User: Which surface of the target does this nanobody cover? The target is a tetrapod protein with a ubiquitin-like domain.

Target sequence: MEVVEVVELSGAETRPQIRVTVKTPKDKEEIVICNRASVKEFKEEISRRVKVQQDQLVLIFAGKILKDGDTLNQHGIKAGLTVHLVIKTPQKAQDPMATPTSPPSPPDSASAPSTTPASPAAPAQS

Starting nanobody: EVQLVESGGGLVQAGGFLRLSCELRGSSLRAISVAWFRQAPGKEREFVAGMNSKTDYAEFVKGRFTISRDNAKSTVYLQMSSLKPEDTAIYFCARSDYYIPPDEPDWYVYWGRGTQVTVSS

Predicted starting complex, target first:
Amino acid sequence: MEVVEVVELSGAETRPQIRVTVKTPKDKEEIVICNRASVKEFKEEISRRVKVQQDQLVLIFAGKILKDGDTLNQHGIKAGLTVHLVIKTPQKAQDPMATPTSPPSPPDSASAPSTTPASPAAPAQS
Amino acid sequence: EVQLVESGGGLVQAGGFLRLSCELRGSSLRAISVAWFRQAPGKEREFVAGMNSKTDYAEFVKGRFTISRDNAKSTVYLQMSSLKPEDTAIYFCARSDYYIPPDEPDWYVYWGRGTQVTVSS
């Protein structure tokens, strides 16, 4: 009964679209997007599908984190390829270089370095 | 800028040991997931050991290798013992600033150049 009128664009090739697999650690999602879309636009579509804010999305392809200002075409993302998605937690995502230089104490400190591997018994004890 | 610098590789006889080091330069405390992979000539890169909240090892390690990490030194280690000729490969350190599956290489963004380990029989 519902006649969904698909608005056809009658121009020649106005927005060719590609189907890209977006893989999270737990599952996969198929995203359809314009082949000339920016990474920002790609993140917008992913954000709608997975219900997560864009600033929580980290996209990885071919060993690189995709930047919002890049395009999918620039990275060679084509139909049928897989882009890896990490979803950040909001509190940690707010820190662009989330690690200050002062580390928390590691729980297993394997280091108790005498940082000088002491040469044999000849050293004057400094 | 994030950089991983491996060292500690070399030539060793079967049954020997080596300790590989990977210095995590650039915001090293944000390295949430770290791993060692290896690649022998003509073979695909394969997972060796990784850690994020837990440690994971490939089946072929079987208690011979131990991954560890010293955050004060910004360094990840792979202690290798009972080395076999089939352990001959280039060993790569890998890093992600996110929690990822540690055994899948496509999740890692930052890689070292690798360090050669050669085990002679």
């Amino acid at each position: 009964m519902e006649v969904v009128e698909v608005v056809e664009l009658s121009g020649a090739e106005t927005r060719p679209q590609i189907r890209v697999t977006v893989k999270t650690p737990k599952d996969k999602e198929e995203i359809v997007i314009c082949n000339r879309a920016s990474v920002k636009e790609f993140k917008e579509e992913i954000s709608r599908r997975v219900k997560v804010q864009q600033d929580q999305l980290v996209l990885i392809f071919a060993g690189k984190i995709l930047k919002d200002g890049d395009t999918l075409n620039q990275h060679g993302i084509k139909a049928g390829l897989t882009v890896h998605l990490v979803i950040k937690t909001p509190q940690k995502a707010q820190d662009p270089m989330a690690t200050p230089t002062s580390p928390p104490s590691p729980p297993d400190s394997a280091s108790a370095p005498s940082t000088t591997p002491a040469s044999p018994a000849a050293p004057a004890q400094s | 800028e994030v950089q991983l610098v491996e060292s500690g590789g070399g030539l060793v006889q079967a049954g020997g040991f080596l300790r590989l080091s990977c210095e995590l330069r650039g915001s090293s405390l944000r390295a949430i997931s770290v791993a060692w992979f290896r690649q022998a000539p003509g073979k695909e890169r394969e997972f060796v050991a990784g850690m994020n909240s837990k440690t994971d090892y490939a089946e072929f390690v079987k208690g011979r290798f131990t991954i560890s990490r010293d955050n004060a030194k910004s360094t990840v280690y792979l202690q290798m013992s009972s080395l076999k000729p089939e352990d001959t490969a280039i060993y790569f350190c890998a890093r992600s600033d996110y929690y990822i599956p540690p055994d899948e290489p496509d999740w890692y963004v930052y890689w070292g150049r690798g360090t050669q380990v050669t085990v002679s029989s």

Reply: It covers a patch of strands and adjoining loops, using its CDR3 loop. The binder's Trp107 lies against target residues Lys23, Thr24, Pro25, His84, Leu85 and Val86, while its Glu104 forms a salt bridge with Lys23. Binder residues Tyr98, Pro101, Asp106 and Val109 also make contact. Numbering is sequential along each chain, not by an antibody scheme. All structures and binding effects here come from prediction, not laboratory measurement.

User: In which direction does Pro105Glu/Asp106Gly/Trp107Tyr push the nanobody's binding?

Reply: Upward, in the prediction, so this variant becomes the parent sequence. Tyr107 keeps tryptophan's contacts with the target's Pro25, His84 and Val86 and adds hydrogen bonds to the backbone of Lys23 and Thr24. Gly106 only grazes target residues Ile60 and His84, where aspartate rested against His84, and position 105 has no steady contact either way. The pose shifts, and Val109 loses the target's Lys64. No single mutation can be credited.

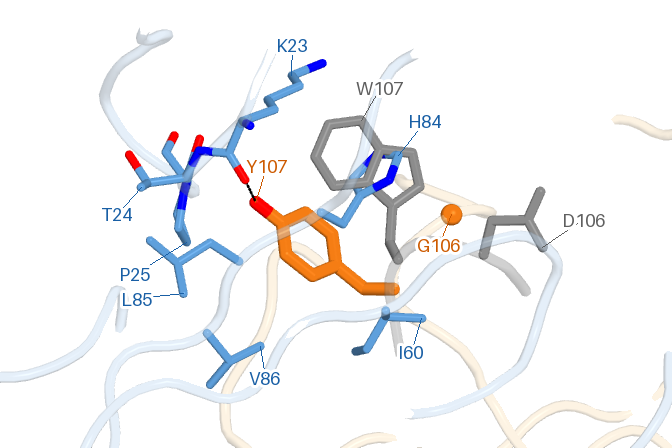
Trp107Tyr and Asp106Gly near Lys23, Thr24, Pro25 and His84, with old side chains gray, new ones orange and target residues blue. Only one of the repeated predictions is pictured each time, with dashes for its possible hydrogen bonds; the text goes by what most predictions agree on, which may be fewer bonds.

User: With Tyr99Thr/Gly106Asp/Val109Ala, is binding tightened or loosened?

Reply: Greatly loosened, by the look of the prediction, which finds no reliable pose. Alanine shortens the side chain that covered the target's Ile60 and Ile65, plausibly costing hydrophobic contact. But aspartate also returns at 106 and the noncontacting Tyr99 changes, so the cause is unresolved.

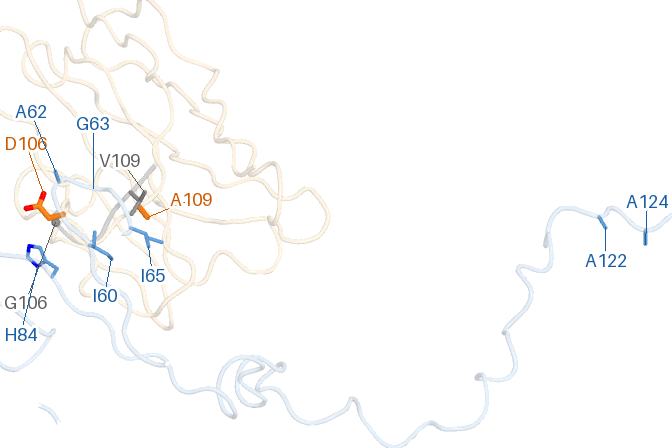
Val109Ala and Gly106Asp near target residues Ile60, Ile65 and His84.

User: Is the Thr55Gln/Glu104Gly/Tyr107Arg variant a poorer binder than the parent sequence?

Reply: Yes, a far poorer predicted binder, with no dependable placement. Thr55, in CDR2, had no steady contact. Glycine removes the acid paired with the target's Lys23, and arginine brings positive charge near that lysine in place of an aromatic ring. Either could be costly.

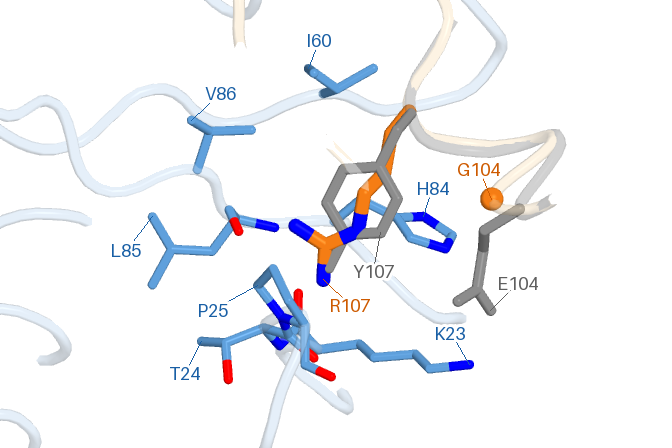
Tyr107Arg and Glu104Gly, laid onto the parent's pose, near target residues Lys23, Pro25, His84 and Val86.

User: Which way does Leu29Lys/Tyr108Glu move binding?

Reply: Sharply downward, according to the model, which cannot settle on a complex. Leu29, in CDR1, had no steady contact, and Tyr108 only brushed the target's Gly63. Those contacts do not explain the loss.

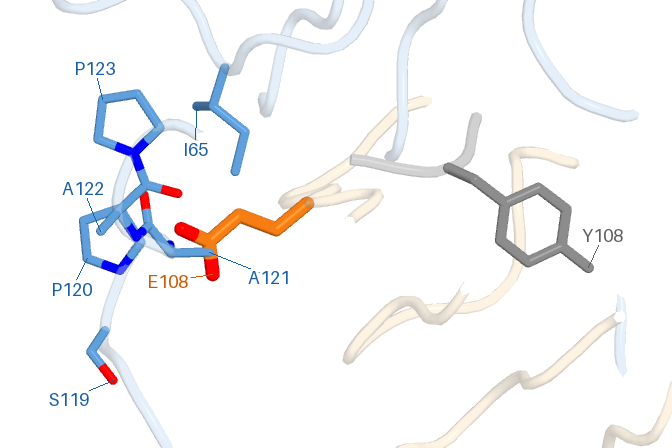
Tyr108Glu, laid onto the parent's pose, near target residues Ile65 and Ser119 to Pro123.

User: Does Arg30Lys/Lys54Leu/Tyr107His tighten or loosen binding?

Reply: It is predicted to loosen it greatly, leaving no trustworthy pose. Only Tyr107 was touching the target, and histidine's smaller, more polar ring may cover the target's Pro25 and Val86 poorly. The CDR1 and CDR2 mutations could still matter indirectly.

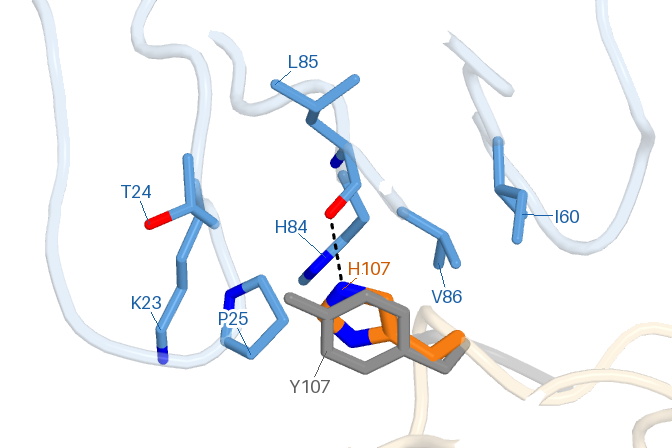
Tyr107His near target residues Lys23, Pro25, His84 and Val86.

User: Is the Asp56Glu variant a poorer binder?

Reply: No, an equivalent one in the prediction, and the parent sequence stays. The pose shifts, but neither acid at this CDR2 position makes steady contact with the target.

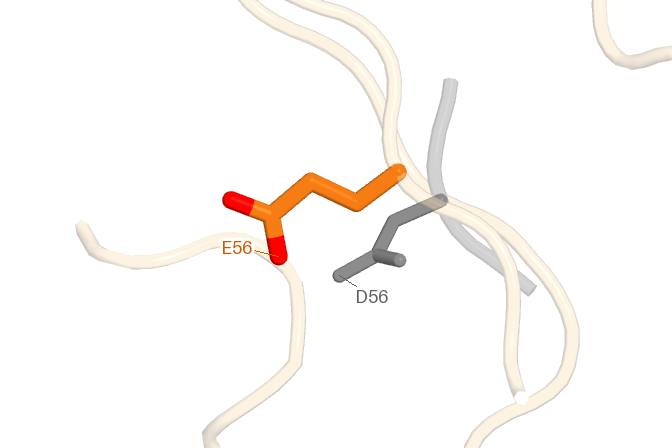
Asp56Glu, with no target residue close enough to be drawn.

User: In which direction does Gly106Leu/Tyr107Phe push binding?

Reply: Far downward, as modelled, with no convincing pose. Leucine adds bulk where glycine skimmed the target's Ile60 and His84, and phenylalanine lacks tyrosine's hydrogen-bonding hydroxyl. This variant alone cannot separate the two effects.

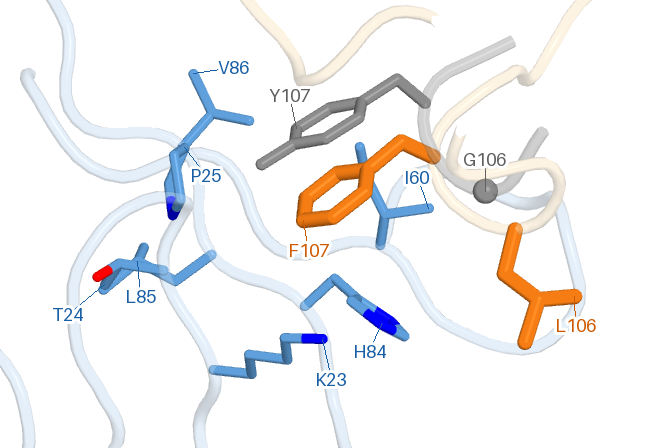
Tyr107Phe and Gly106Leu near target residues Lys23, Thr24, Ile60 and His84.

User: With Tyr98Arg/Tyr107Asp, is binding tightened or loosened?

Reply: Much loosened, in the prediction, and the binder cannot be placed reliably. Tyr98 lay against the target's Val58, Val86 and Lys88, and Tyr107 against Pro25, His84 and Val86. Charged replacements probably suit these largely nonpolar contacts badly.

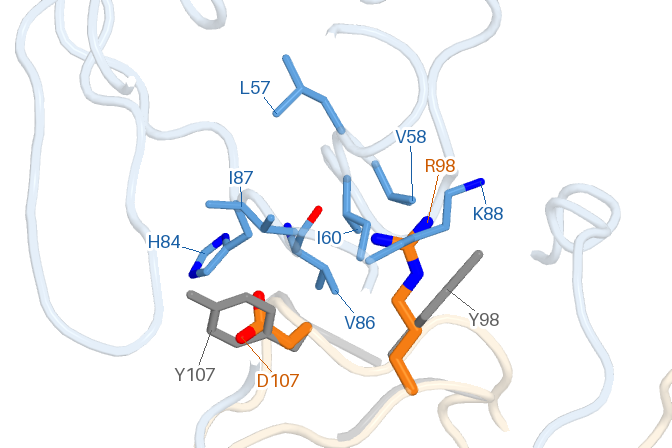
Tyr107Asp and Tyr98Arg, laid onto the parent's pose, near target residues Val58, His84, Val86 and Lys88.

User: Is the Gly106Ser/Tyr110Ile variant poorer than the parent sequence?

Reply: Yes, it is expected to bind far more poorly, and its placement is uncertain. Tyr110 had no steady target contact and Gly106 very little. Serine may restrict a backbone shape that glycine allows, though isoleucine could also disturb the loop.

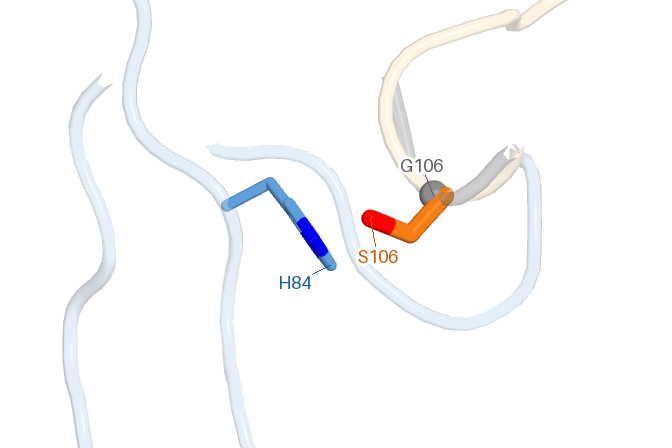
Gly106Ser, laid onto the parent's pose, beside the target's His84.

User: Where does Glu104Lys send binding?

Reply: Steeply downward, the model predicts, with no credible pose. This lone mutation replaces the salt bridge partner of the target's Lys23 with another positive charge. Lost attraction and added repulsion are the likely reasons.

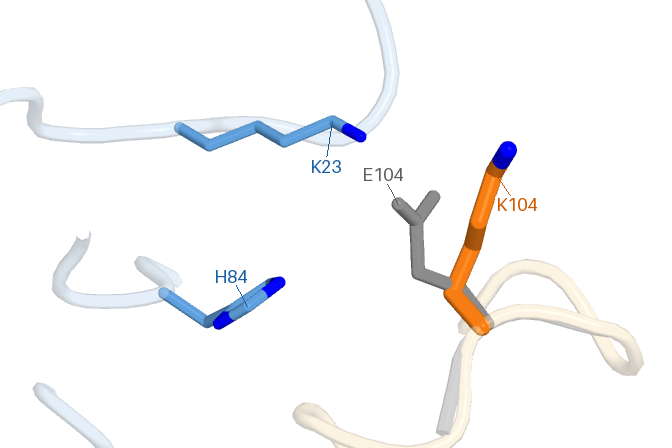
Glu104Lys, laid onto the parent's pose, near target residues Lys23 and His84.

User: Does Ser53Arg/Glu104Asp/Gly106Trp tighten or loosen binding?

Reply: It loosens predicted binding greatly. In a shifted pose, Asp104 keeps the salt bridge to the target's Lys23, Trp106 leans on His84, and position 53 still has no steady contact. The contacts offer no clear explanation, though tryptophan may strain the loop.

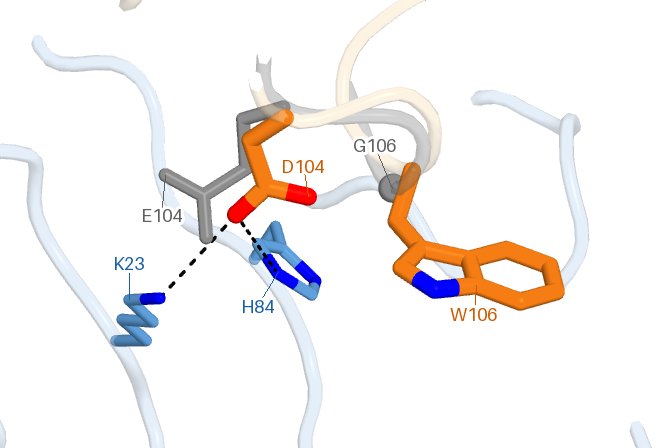
Glu104Asp and Gly106Trp near target residues Lys23 and His84.

User: Is the variant with Tyr107Phe alone a poorer binder?

Reply: No, it is a better predicted binder, and it becomes the parent sequence. The backbone hydrogen bonds to the target's Lys23 and Thr24 disappear, but in a shifted pose the ring nestles against Thr24, Pro25, His84 and Val86. Nonpolar fit seems to matter more here than those bonds. This also points to leucine at 106 as the problem in Gly106Leu/Tyr107Phe.

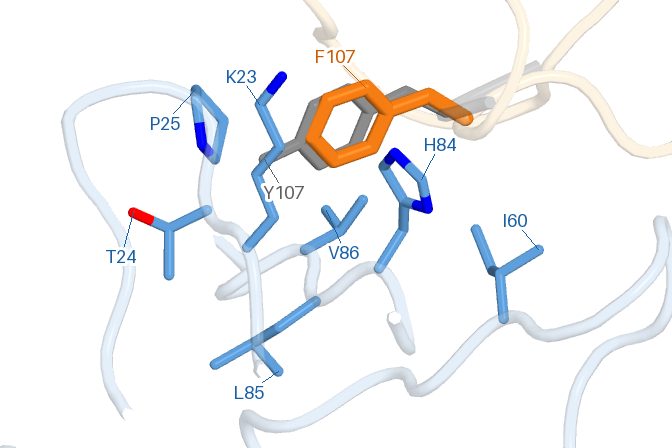
Tyr107Phe near target residues Thr24, Pro25, His84 and Val86.

User: In which direction does Tyr99Arg/Glu104Gln push binding?

Reply: Downward, in the prediction. Glutamate rested against the target's Lys23 and formed a salt bridge, whereas neutral glutamine offers only a hydrogen bond. That probably weakens the pairing, although Arg99 may contribute despite having no steady contact.

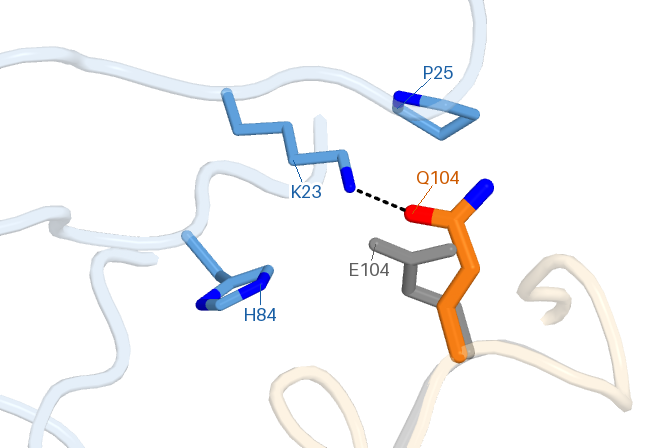
Glu104Gln near target residues Lys23, Pro25 and His84.

User: With Gly106Thr, is binding tightened or loosened?

Reply: Greatly loosened, by the look of the model, which yields no reliable arrangement. Glycine made little contact with the target's Ile60 and His84, so its value may lie in flexibility or small size, both of which branched threonine gives up.

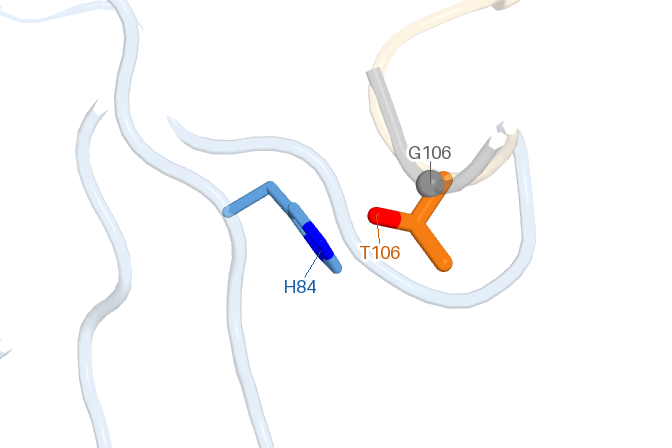
Gly106Thr, laid onto the parent's pose, beside the target's His84.

User: Is the Gly106Pro variant a poorer binder?

Reply: Yes, poorer as computed, though less drastically than with threonine. Proline makes fuller contact with the target's His84 than glycine did, and the pose shifts. Its rigid backbone may cost more than that contact provides.

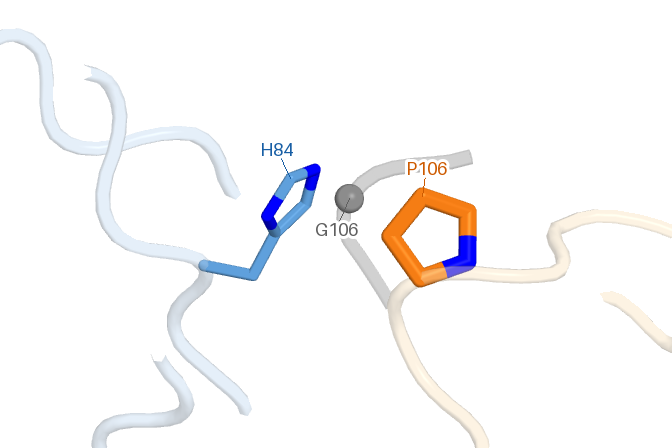
Gly106Pro beside the target's His84.

User: Which way does Tyr98Phe/Glu104Asp/Phe107Trp move binding?

Reply: Downward, the model predicts. Phe98 keeps tyrosine's contacts with the target's Val58, Val86 and Lys88. Asp104 retains the Lys23 salt bridge and both touches and hydrogen bonds to His84, while Trp107 additionally reaches Lys23 and Leu85 in a shifted pose. These richer contacts do not explain the decline, though the larger ring may fit less comfortably.

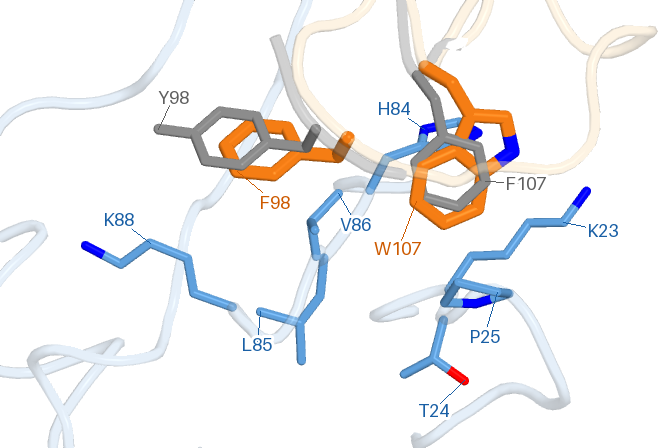
Phe107Trp and Tyr98Phe near target residues Lys23, Pro25, His84, Val86 and Lys88.

User: Does Ile100Thr/Glu104Asp tighten or loosen binding?

Reply: It tightens it, in the prediction, and both mutations are kept. Threonine, like isoleucine, only grazes the target's Val86. As the pose shifts, the shorter acid at 104 keeps the Lys23 salt bridge and gains a hydrogen bond to His84. That plausibly helps, but Glu104Asp never appears alone and also occurs in two poorer variants, so the credit is uncertain.

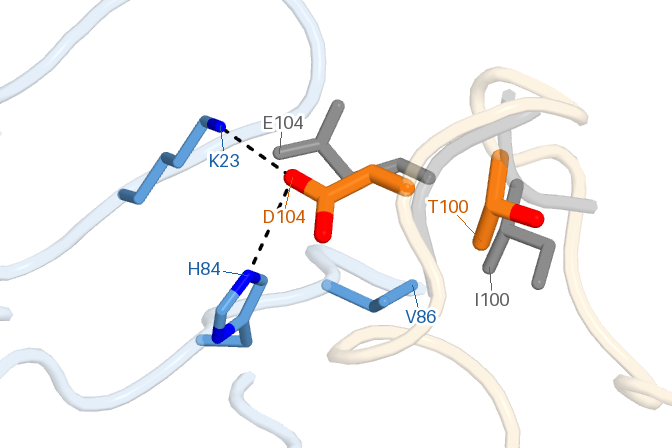
Glu104Asp and Ile100Thr near target residues Lys23, His84 and Val86.

User: Which design comes out best overall?

Reply: That last variant, which differs from the start by Ile100Thr/Glu104Asp/Pro105Glu/Asp106Gly/Trp107Phe. It is predicted to bind far better than the starting nanobody, although confidence in its interface is only moderate.

Final nanobody: EVQLVESGGGLVQAGGFLRLSCELRGSSLRAISVAWFRQAPGKEREFVAGMNSKTDYAEFVKGRFTISRDNAKSTVYLQMSSLKPEDTAIYFCARSDYYTPPDDEGFYVYWGRGTQVTVSS

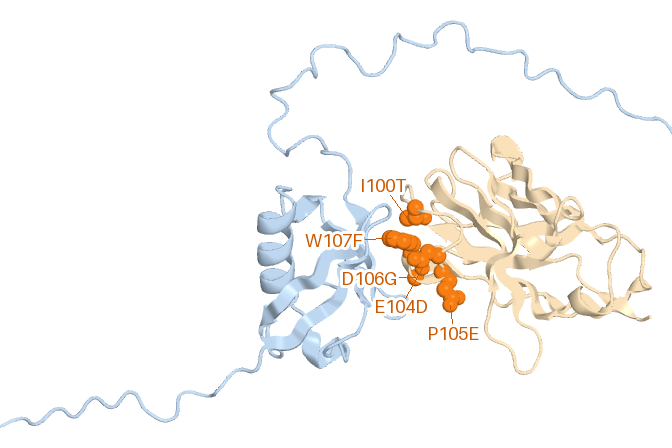
The whole final complex, with the target pale blue, the binder pale orange and side chains that differ from the start as orange spheres.

User: What does this target want from a binder?

Reply: The predictions favor a CDR3 that combines nonpolar coverage with a well-placed negative charge. Binder position 107 wants an aromatic ring against the target's Thr24, Pro25, His84 and Val86, with phenylalanine preferred to tyrosine. Position 104 wants an acid for the target's Lys23, and aspartate can also hydrogen bond to His84. Position 106 does best as glycine.

Around these, the binder's Tyr98 covers target residues Val58, Val86 and Lys88, Pro101 meets Pro25, and Val109 covers Ile60 and Ile65, though none is varied alone.

The predictions most clearly disfavor lysine at 104 and threonine or proline at 106. Combined mutations also argue against other side chains at 106, a neutral residue at 104, histidine at 107, and charged replacements for either ring at 98 or 107. Added contacts do not by themselves make a better predicted binder.